The starting design was a helical minibinder of 71 residues, modelled against a largely helical surface of the bacterial DNA repair protein RecO.

Target sequence: MPIDQAEAIVLRTMNVGDQDKIAVFFSRDRGVLRGVAKGARKFGNRFGSSLEPMSVVRVFYYEKERRDLVTVSGCDLLESFFEIQAEPATAFLLTYFAELIEEFAPARAREEVLYRLLLSVLRCIKEGGDREFAGAYFEAWFLHANGLLPDLSGCRECRKPLASGWLAPRKDGAYCPTCAPLKKEEVPAETPAFLRWARKNPPPGVCAPPFAPADIAGIRRTLQAMIVYHMEREPRTLHVLKAK

Starting binder sequence: MSEESKLKNFFSVNSNLLQIVRKNLGIEDDDEIIELLFEIVKNYKGDIDDPKGLKYFILLELQKKIEEKKK

All structures were computed, and each effect came from comparing predicted interfaces rather than from measurement.

The binder's first helix lay against target strand residues Thr13 to Asn15, and its second covered target Phe82, Ala86 and Pro88. Its fourth helix crossed target Phe92, Thr95 and Val240, placing binder Lys52 near target Arg12, Glu102 and Glu103. Each mutant was made from the best design up to that point, called the parent sequence.

Leucine in place of Ile20, tyrosine in place of Lys52 and lysine in place of Phe57 together strongly favored predicted binding. Lys52 had formed salt bridges with target Glu102 and Glu103, but beside the like-charged Arg12. The tyrosine lay along target Thr95, Ala98, Glu99, Glu102 and Glu103, hydrogen bonding to Glu102 and the Ala98 backbone. Binder position 20 kept its partners, and position 57 lost only a marginal contact. The tyrosine was thus the likeliest contributor, though it was not tested alone. All three mutations were carried forward.

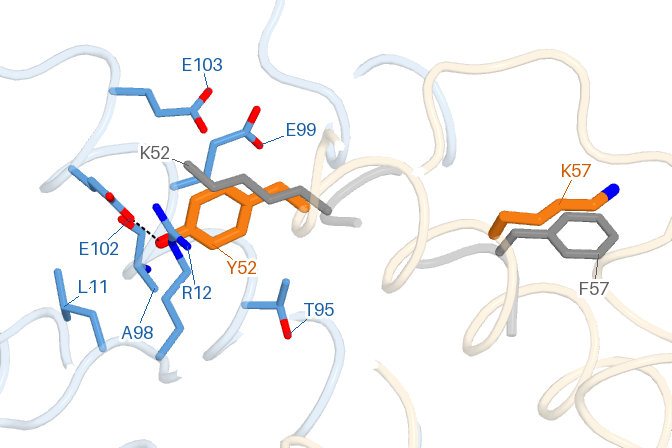
Tyrosine in place of Lys52 and lysine in place of Phe57, with old side chains gray, new ones orange, and target residues including Arg12, Glu99 and Glu102 blue. Here and below, any dashes link polar atoms that lie close in one sampled model; the text counts only contacts that most of the models share.

Predicted affinity improved with isoleucine back in place of Leu20, and this mutant became the parent sequence. Both isomers rested on target Ala86 and Pro88, and binder Leu60 lost contact with target Val240, so the contacts did not explain the gain. The beta-branched shape may have fitted better.

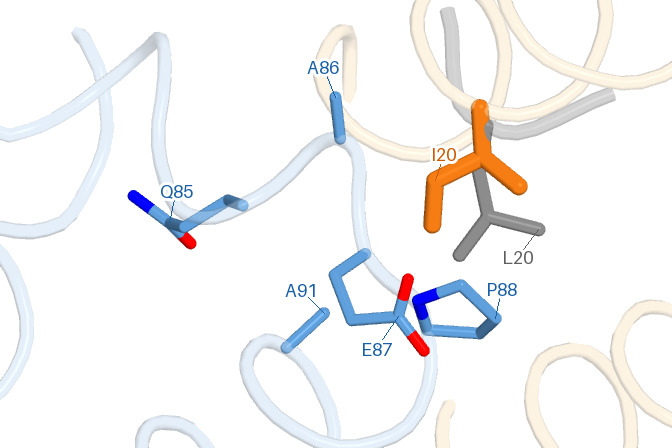
Isoleucine in place of Leu20, beside target Ala86 and Pro88.

Versus the parent sequence, a mutant with tryptophan in place of Val13, leucine in place of Asp50 and lysine in place of Tyr52 was predicted to bind far worse, and was dropped. It could not be placed reliably on the target, leaving its contacts unknown. Losing the tyrosine's packing, or crowding target Thr13 and Met14 with tryptophan, could have contributed.

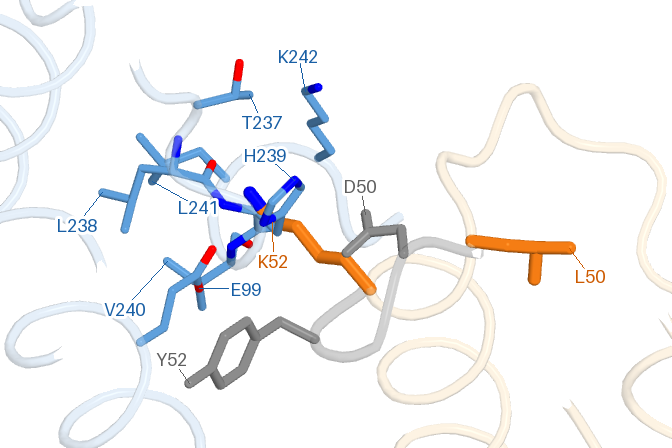
Lysine in place of Tyr52 and leucine in place of Asp50, laid onto the parent's pose, with target Glu99, Thr237 and Val240.

Leucine in place of Gln19 and alanine in place of Tyr56 made the binder stick more tightly in the prediction. Leucine gave up a hydrogen bond to the backbone of target Phe82 but stayed against Phe82 and Ala86, a suitably nonpolar patch. Alanine surrendered the tyrosine's hydrogen bond to target Glu99 and sat against Phe92, Thr237 and Val240, while binder Leu60 regained target Val240. A small side chain may have let the helix settle better, although the two effects were not separated. Both mutations entered the parent sequence.

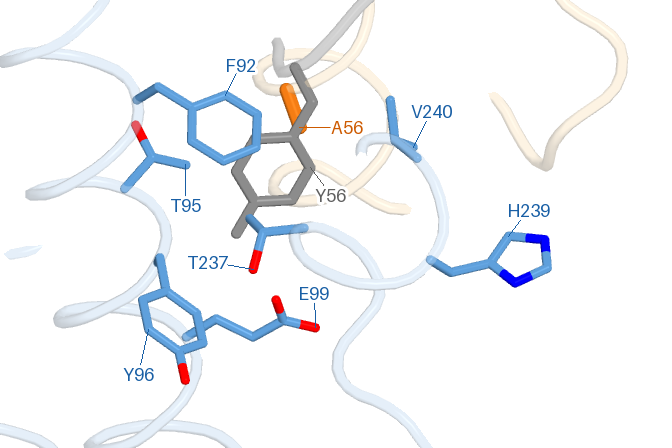
Alanine in place of Tyr56, among target Phe92, Glu99, Thr237 and Val240.

Against this parent sequence, serine in place of Val13 with isoleucine in place of Ala56 lost on predicted binding, and neither was kept. Serine made a backbone hydrogen bond to target Thr13 but offered Met14 less nonpolar surface. Isoleucine added target Thr95, while binder Leu60 lost target Leu241 and Lys244, suggesting that extra bulk disturbed the helix.

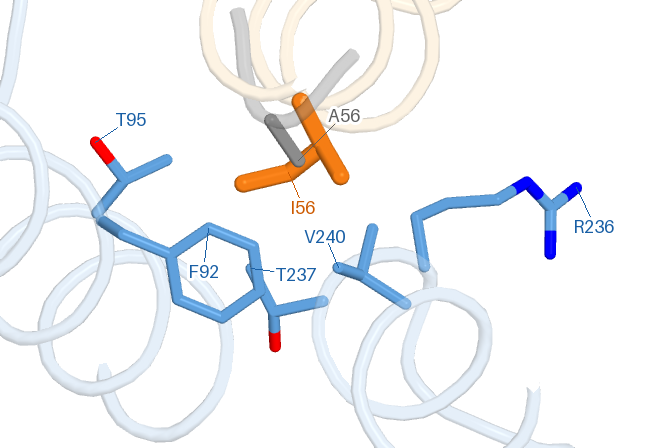
Isoleucine in place of Ala56, with target Phe92, Thr95, Thr237 and Val240.

Tyrosine in place of Leu60 and glutamate in place of Lys64 had a roughly neutral influence on modelled binding, so the parent sequence stood. Leucine had touched target Phe92, Val240, Leu241 and Lys244, whereas tyrosine reached only Val240, a loss with no evident cost. Binder position 64 had no stable partner in either form.

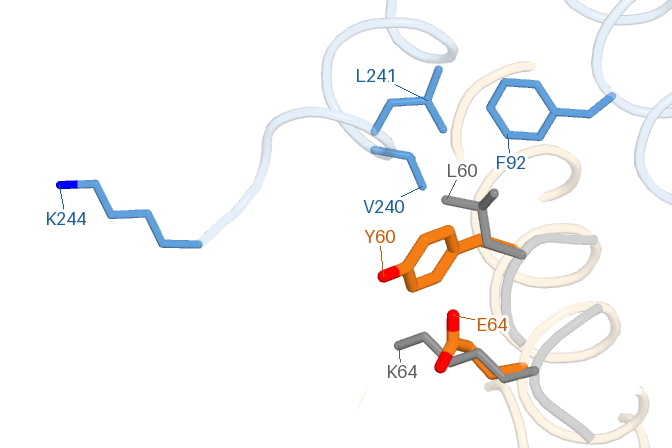
Tyrosine in place of Leu60 and glutamate in place of Lys64, with target Phe92, Val240, Leu241 and Lys244.

Computed affinity was essentially unchanged with aspartate in place of Ser12, which was not adopted. Either small polar residue hydrogen bonded to target Asn15. A new hydrogen bond from binder Asn9 to target Arg41 brought no clear benefit.

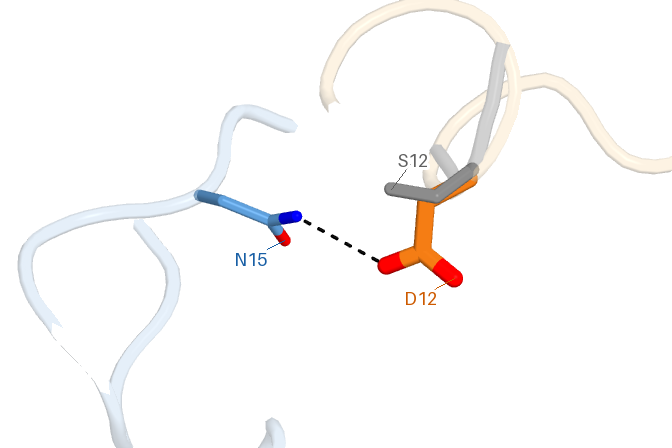
Aspartate in place of Ser12, beside target Asn15.

Compared with the parent sequence, methionine in place of Leu19 plus tyrosine in place of Ala56 bound worse in the model, and the pair was set aside. Methionine extended to target Glu83 and Gln85, and tyrosine hydrogen bonded to target Glu99, Thr237 and the Thr95 backbone. However, binder Ser15, Lys23 and Tyr52 lost their packing against target Phe82, Ala86 and Glu102, respectively. Local gains may have come at the expense of the wider fit.

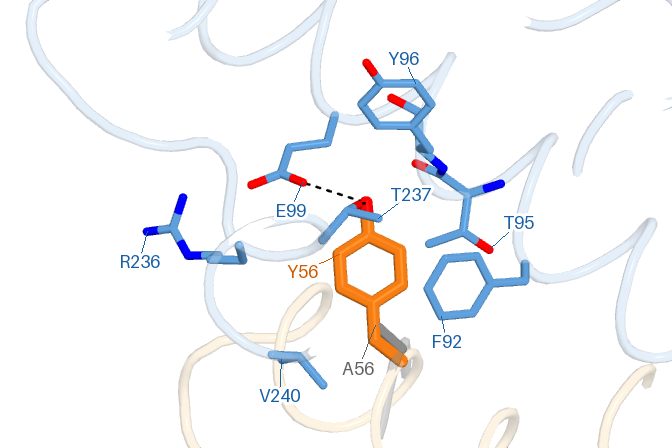
Tyrosine in place of Ala56, with target Phe92, Thr95, Glu99 and Thr237.

Put simply, lysine in place of Asn16 and phenylalanine in place of Gly53 were predicted to make the binder stick far less tightly. Lysine kept target Phe82 but lost the asparagine's hydrogen bond to Gln85. Phenylalanine pressed on target Arg236, His239 and Val240, a surface glycine had only grazed, and binder Leu60 lost target Phe92. Either the missing bond or a wedging ring could have been responsible, and both mutations were discarded.

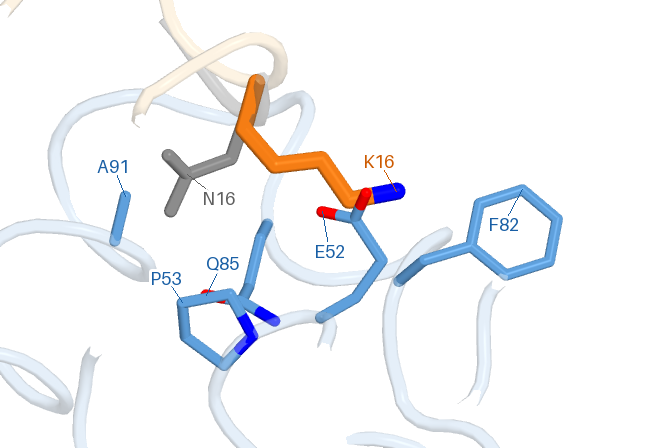
Lysine in place of Asn16, near target Phe82 and Gln85.

Leucine in place of Ile20 with isoleucine in place of Asp50 was expected to lose to the parent sequence on binding, and was not retained. Binder position 50 still touched target Arg236 but could no longer form a salt bridge with it. Leucine kept target Ala86 and Pro88, although binder Asn16 lost its hydrogen bond to target Gln85. The result agreed with the earlier preference for Ile20, leaving the salt bridge's value uncertain.

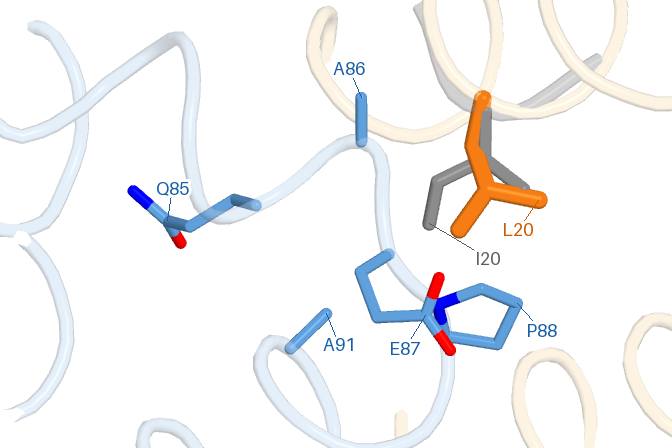
Leucine in place of Ile20, with target Gln85, Ala86 and Pro88.

Proline in place of Ser15, arginine in place of Tyr52 and arginine in place of Lys55 strongly disfavored predicted binding, and none was kept. Arg52 formed salt bridges with target Glu102 and Glu103, but approached the positive Arg12 and Arg236 and abandoned the tyrosine's packing on Thr95, Ala98 and Glu99. Proline, which tends to distort helices, only brushed target Phe82 and Glu52. Binder Arg55 added a hydrogen bond to target Thr95, apparently too little to compensate.

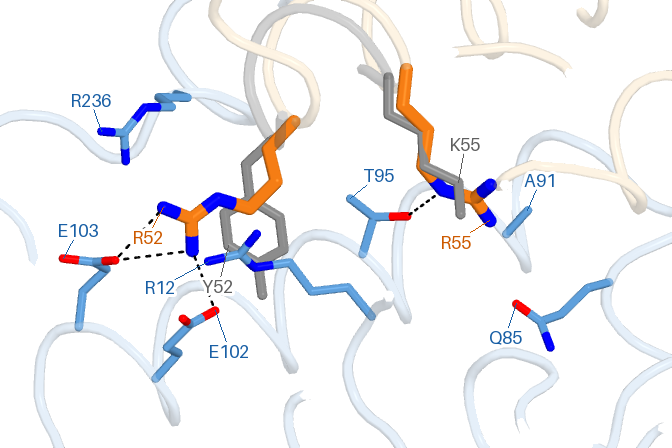
Arginines in place of Tyr52 and Lys55, with target Arg12, Thr95, Glu102, Glu103 and Arg236.

Predicted affinity fell sharply with leucine in place of Val13, aspartate in place of Ser15 and alanine in place of Leu19, so the parent sequence stayed. Leucine reached additionally to target Asn15 and Lys21, but aspartate put a negative charge beside target Glu52, and alanine no longer reached target Ala86. Repulsion and thinner packing along the binder's second helix were plausible causes.

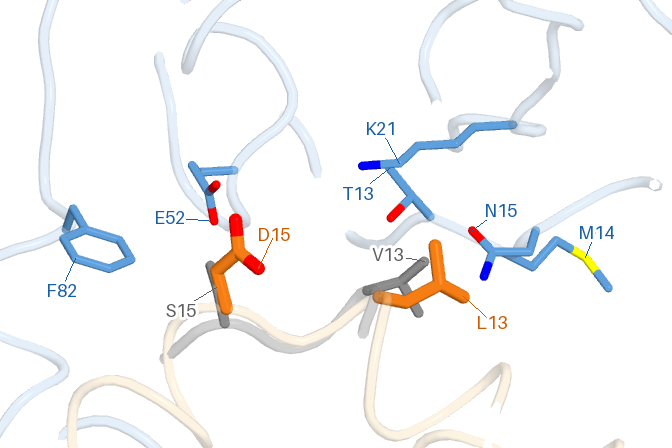
Leucine in place of Val13 and aspartate in place of Ser15, with target Thr13, Met14, Glu52 and Phe82.

Versus the parent sequence, a mutant with serine in place of Asn24, isoleucine in place of Leu59 and glutamine in place of Lys64 was modelled to bind about equally well, and was not taken forward. Serine lost the hydrogen bond to the target's Ala86 backbone, isoleucine added target Pro88 to Ala91 and Phe92, and glutamine skimmed target Lys244. These changes may have been minor or may have cancelled.

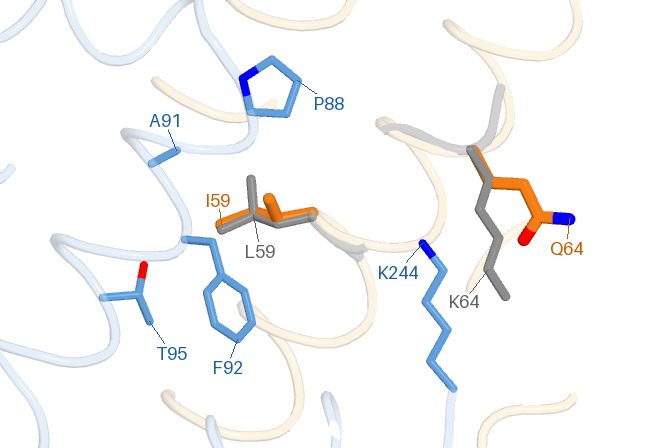
Isoleucine in place of Leu59 and glutamine in place of Lys64, with target Pro88, Ala91, Phe92 and Lys244.

Methionine in place of Leu19 and leucine in place of Ala56 loosened the binder's predicted hold, and both were dropped. Methionine added target Gln85, while leucine gained target Thr95 and Arg236 but lost Val240. Binder Ser15, Lys23 and Leu60 also lost contacts, again suggesting that larger residues at these sites unsettled the fit.

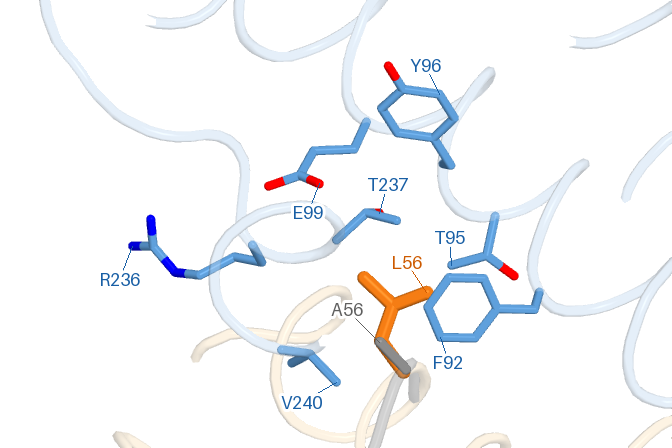
Leucine in place of Ala56, with target Phe92, Thr95, Arg236 and Val240.

Against the parent sequence, leucine in place of Val13 with glutamate in place of Asp50 roughly tied on predicted binding, and did not replace it. Leucine again added target Asn15 and Lys21. Glutamate lost the salt bridge to target Arg236 and approached the like-charged Glu99. Binder Asn16 also lost its hydrogen bond to target Gln85, so that bond seemed dispensable here.

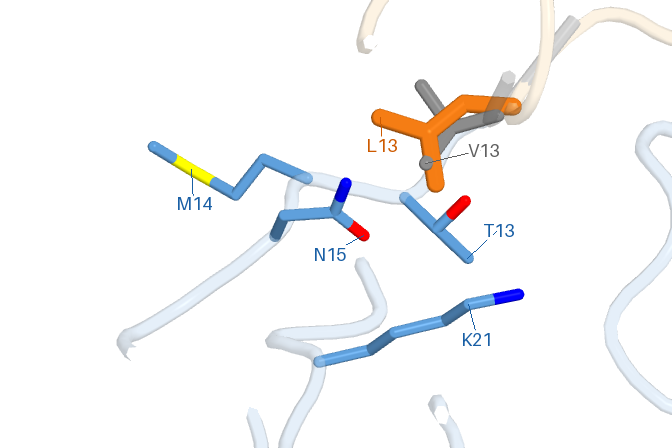
Leucine in place of Val13, with target Thr13, Met14, Asn15 and Lys21.

Histidine in place of Asn9 had an essentially neutral influence on computed binding and was not adopted. Both residues touched target Asn15 and hydrogen bonded to it, so histidine appeared to fill the same polar role.

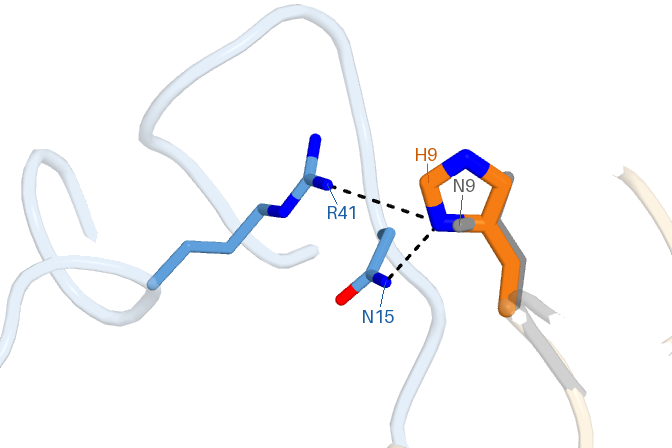
Histidine in place of Asn9, with target Asn15 and Arg41.

The best design overall carried leucine in place of Gln19, tyrosine in place of Lys52, alanine in place of Tyr56 and lysine in place of Phe57. It was predicted to bind far better than the start, with a confidently modelled interface.

Its sequence: MSEESKLKNFFSVNSNLLLIVRKNLGIEDDDEIIELLFEIVKNYKGDIDDPYGLKAKILLELQKKIEEKKK

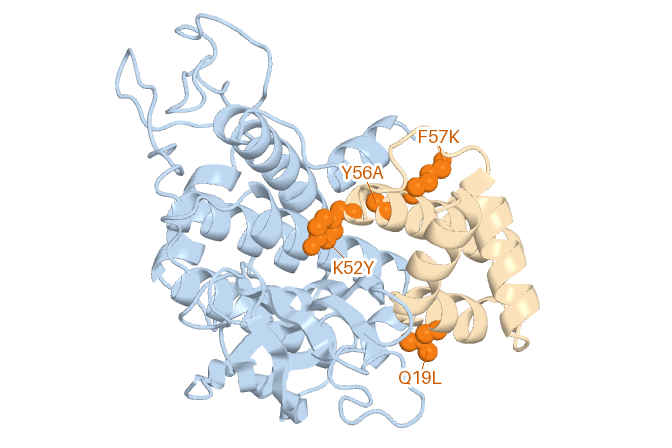
The whole final complex, with the target pale blue, the binder pale orange and the side chains that differ from the start as orange spheres.

Taken together, the predictions favored well-fitted packing over added bulk or charge, although most mutations were judged in groups. On the binder's fourth helix, they favored tyrosine at 52, spanning target Arg12 and the helix from Thr95 to Glu103, and alanine at 56, facing target Phe92 and Val240. Binder positions 59 and 60 tolerated the other hydrophobic residues tried. On the second helix, they favored leucine at 19 and isoleucine at 20 over target Phe82, Ala86 and Pro88, with only the isoleucine preference shown in isolation. The first helix accepted alternative hydrogen-bonding residues at 9 and 12.

The binder features to avoid were those seen in mutants with weaker predicted binding: positive charge at 52, bulk at 53 or 56, proline or aspartate at 15, lysine at 16, and methionine or alanine at 19. Extra contacts at one position were a poor guide when the neighboring packing was lost.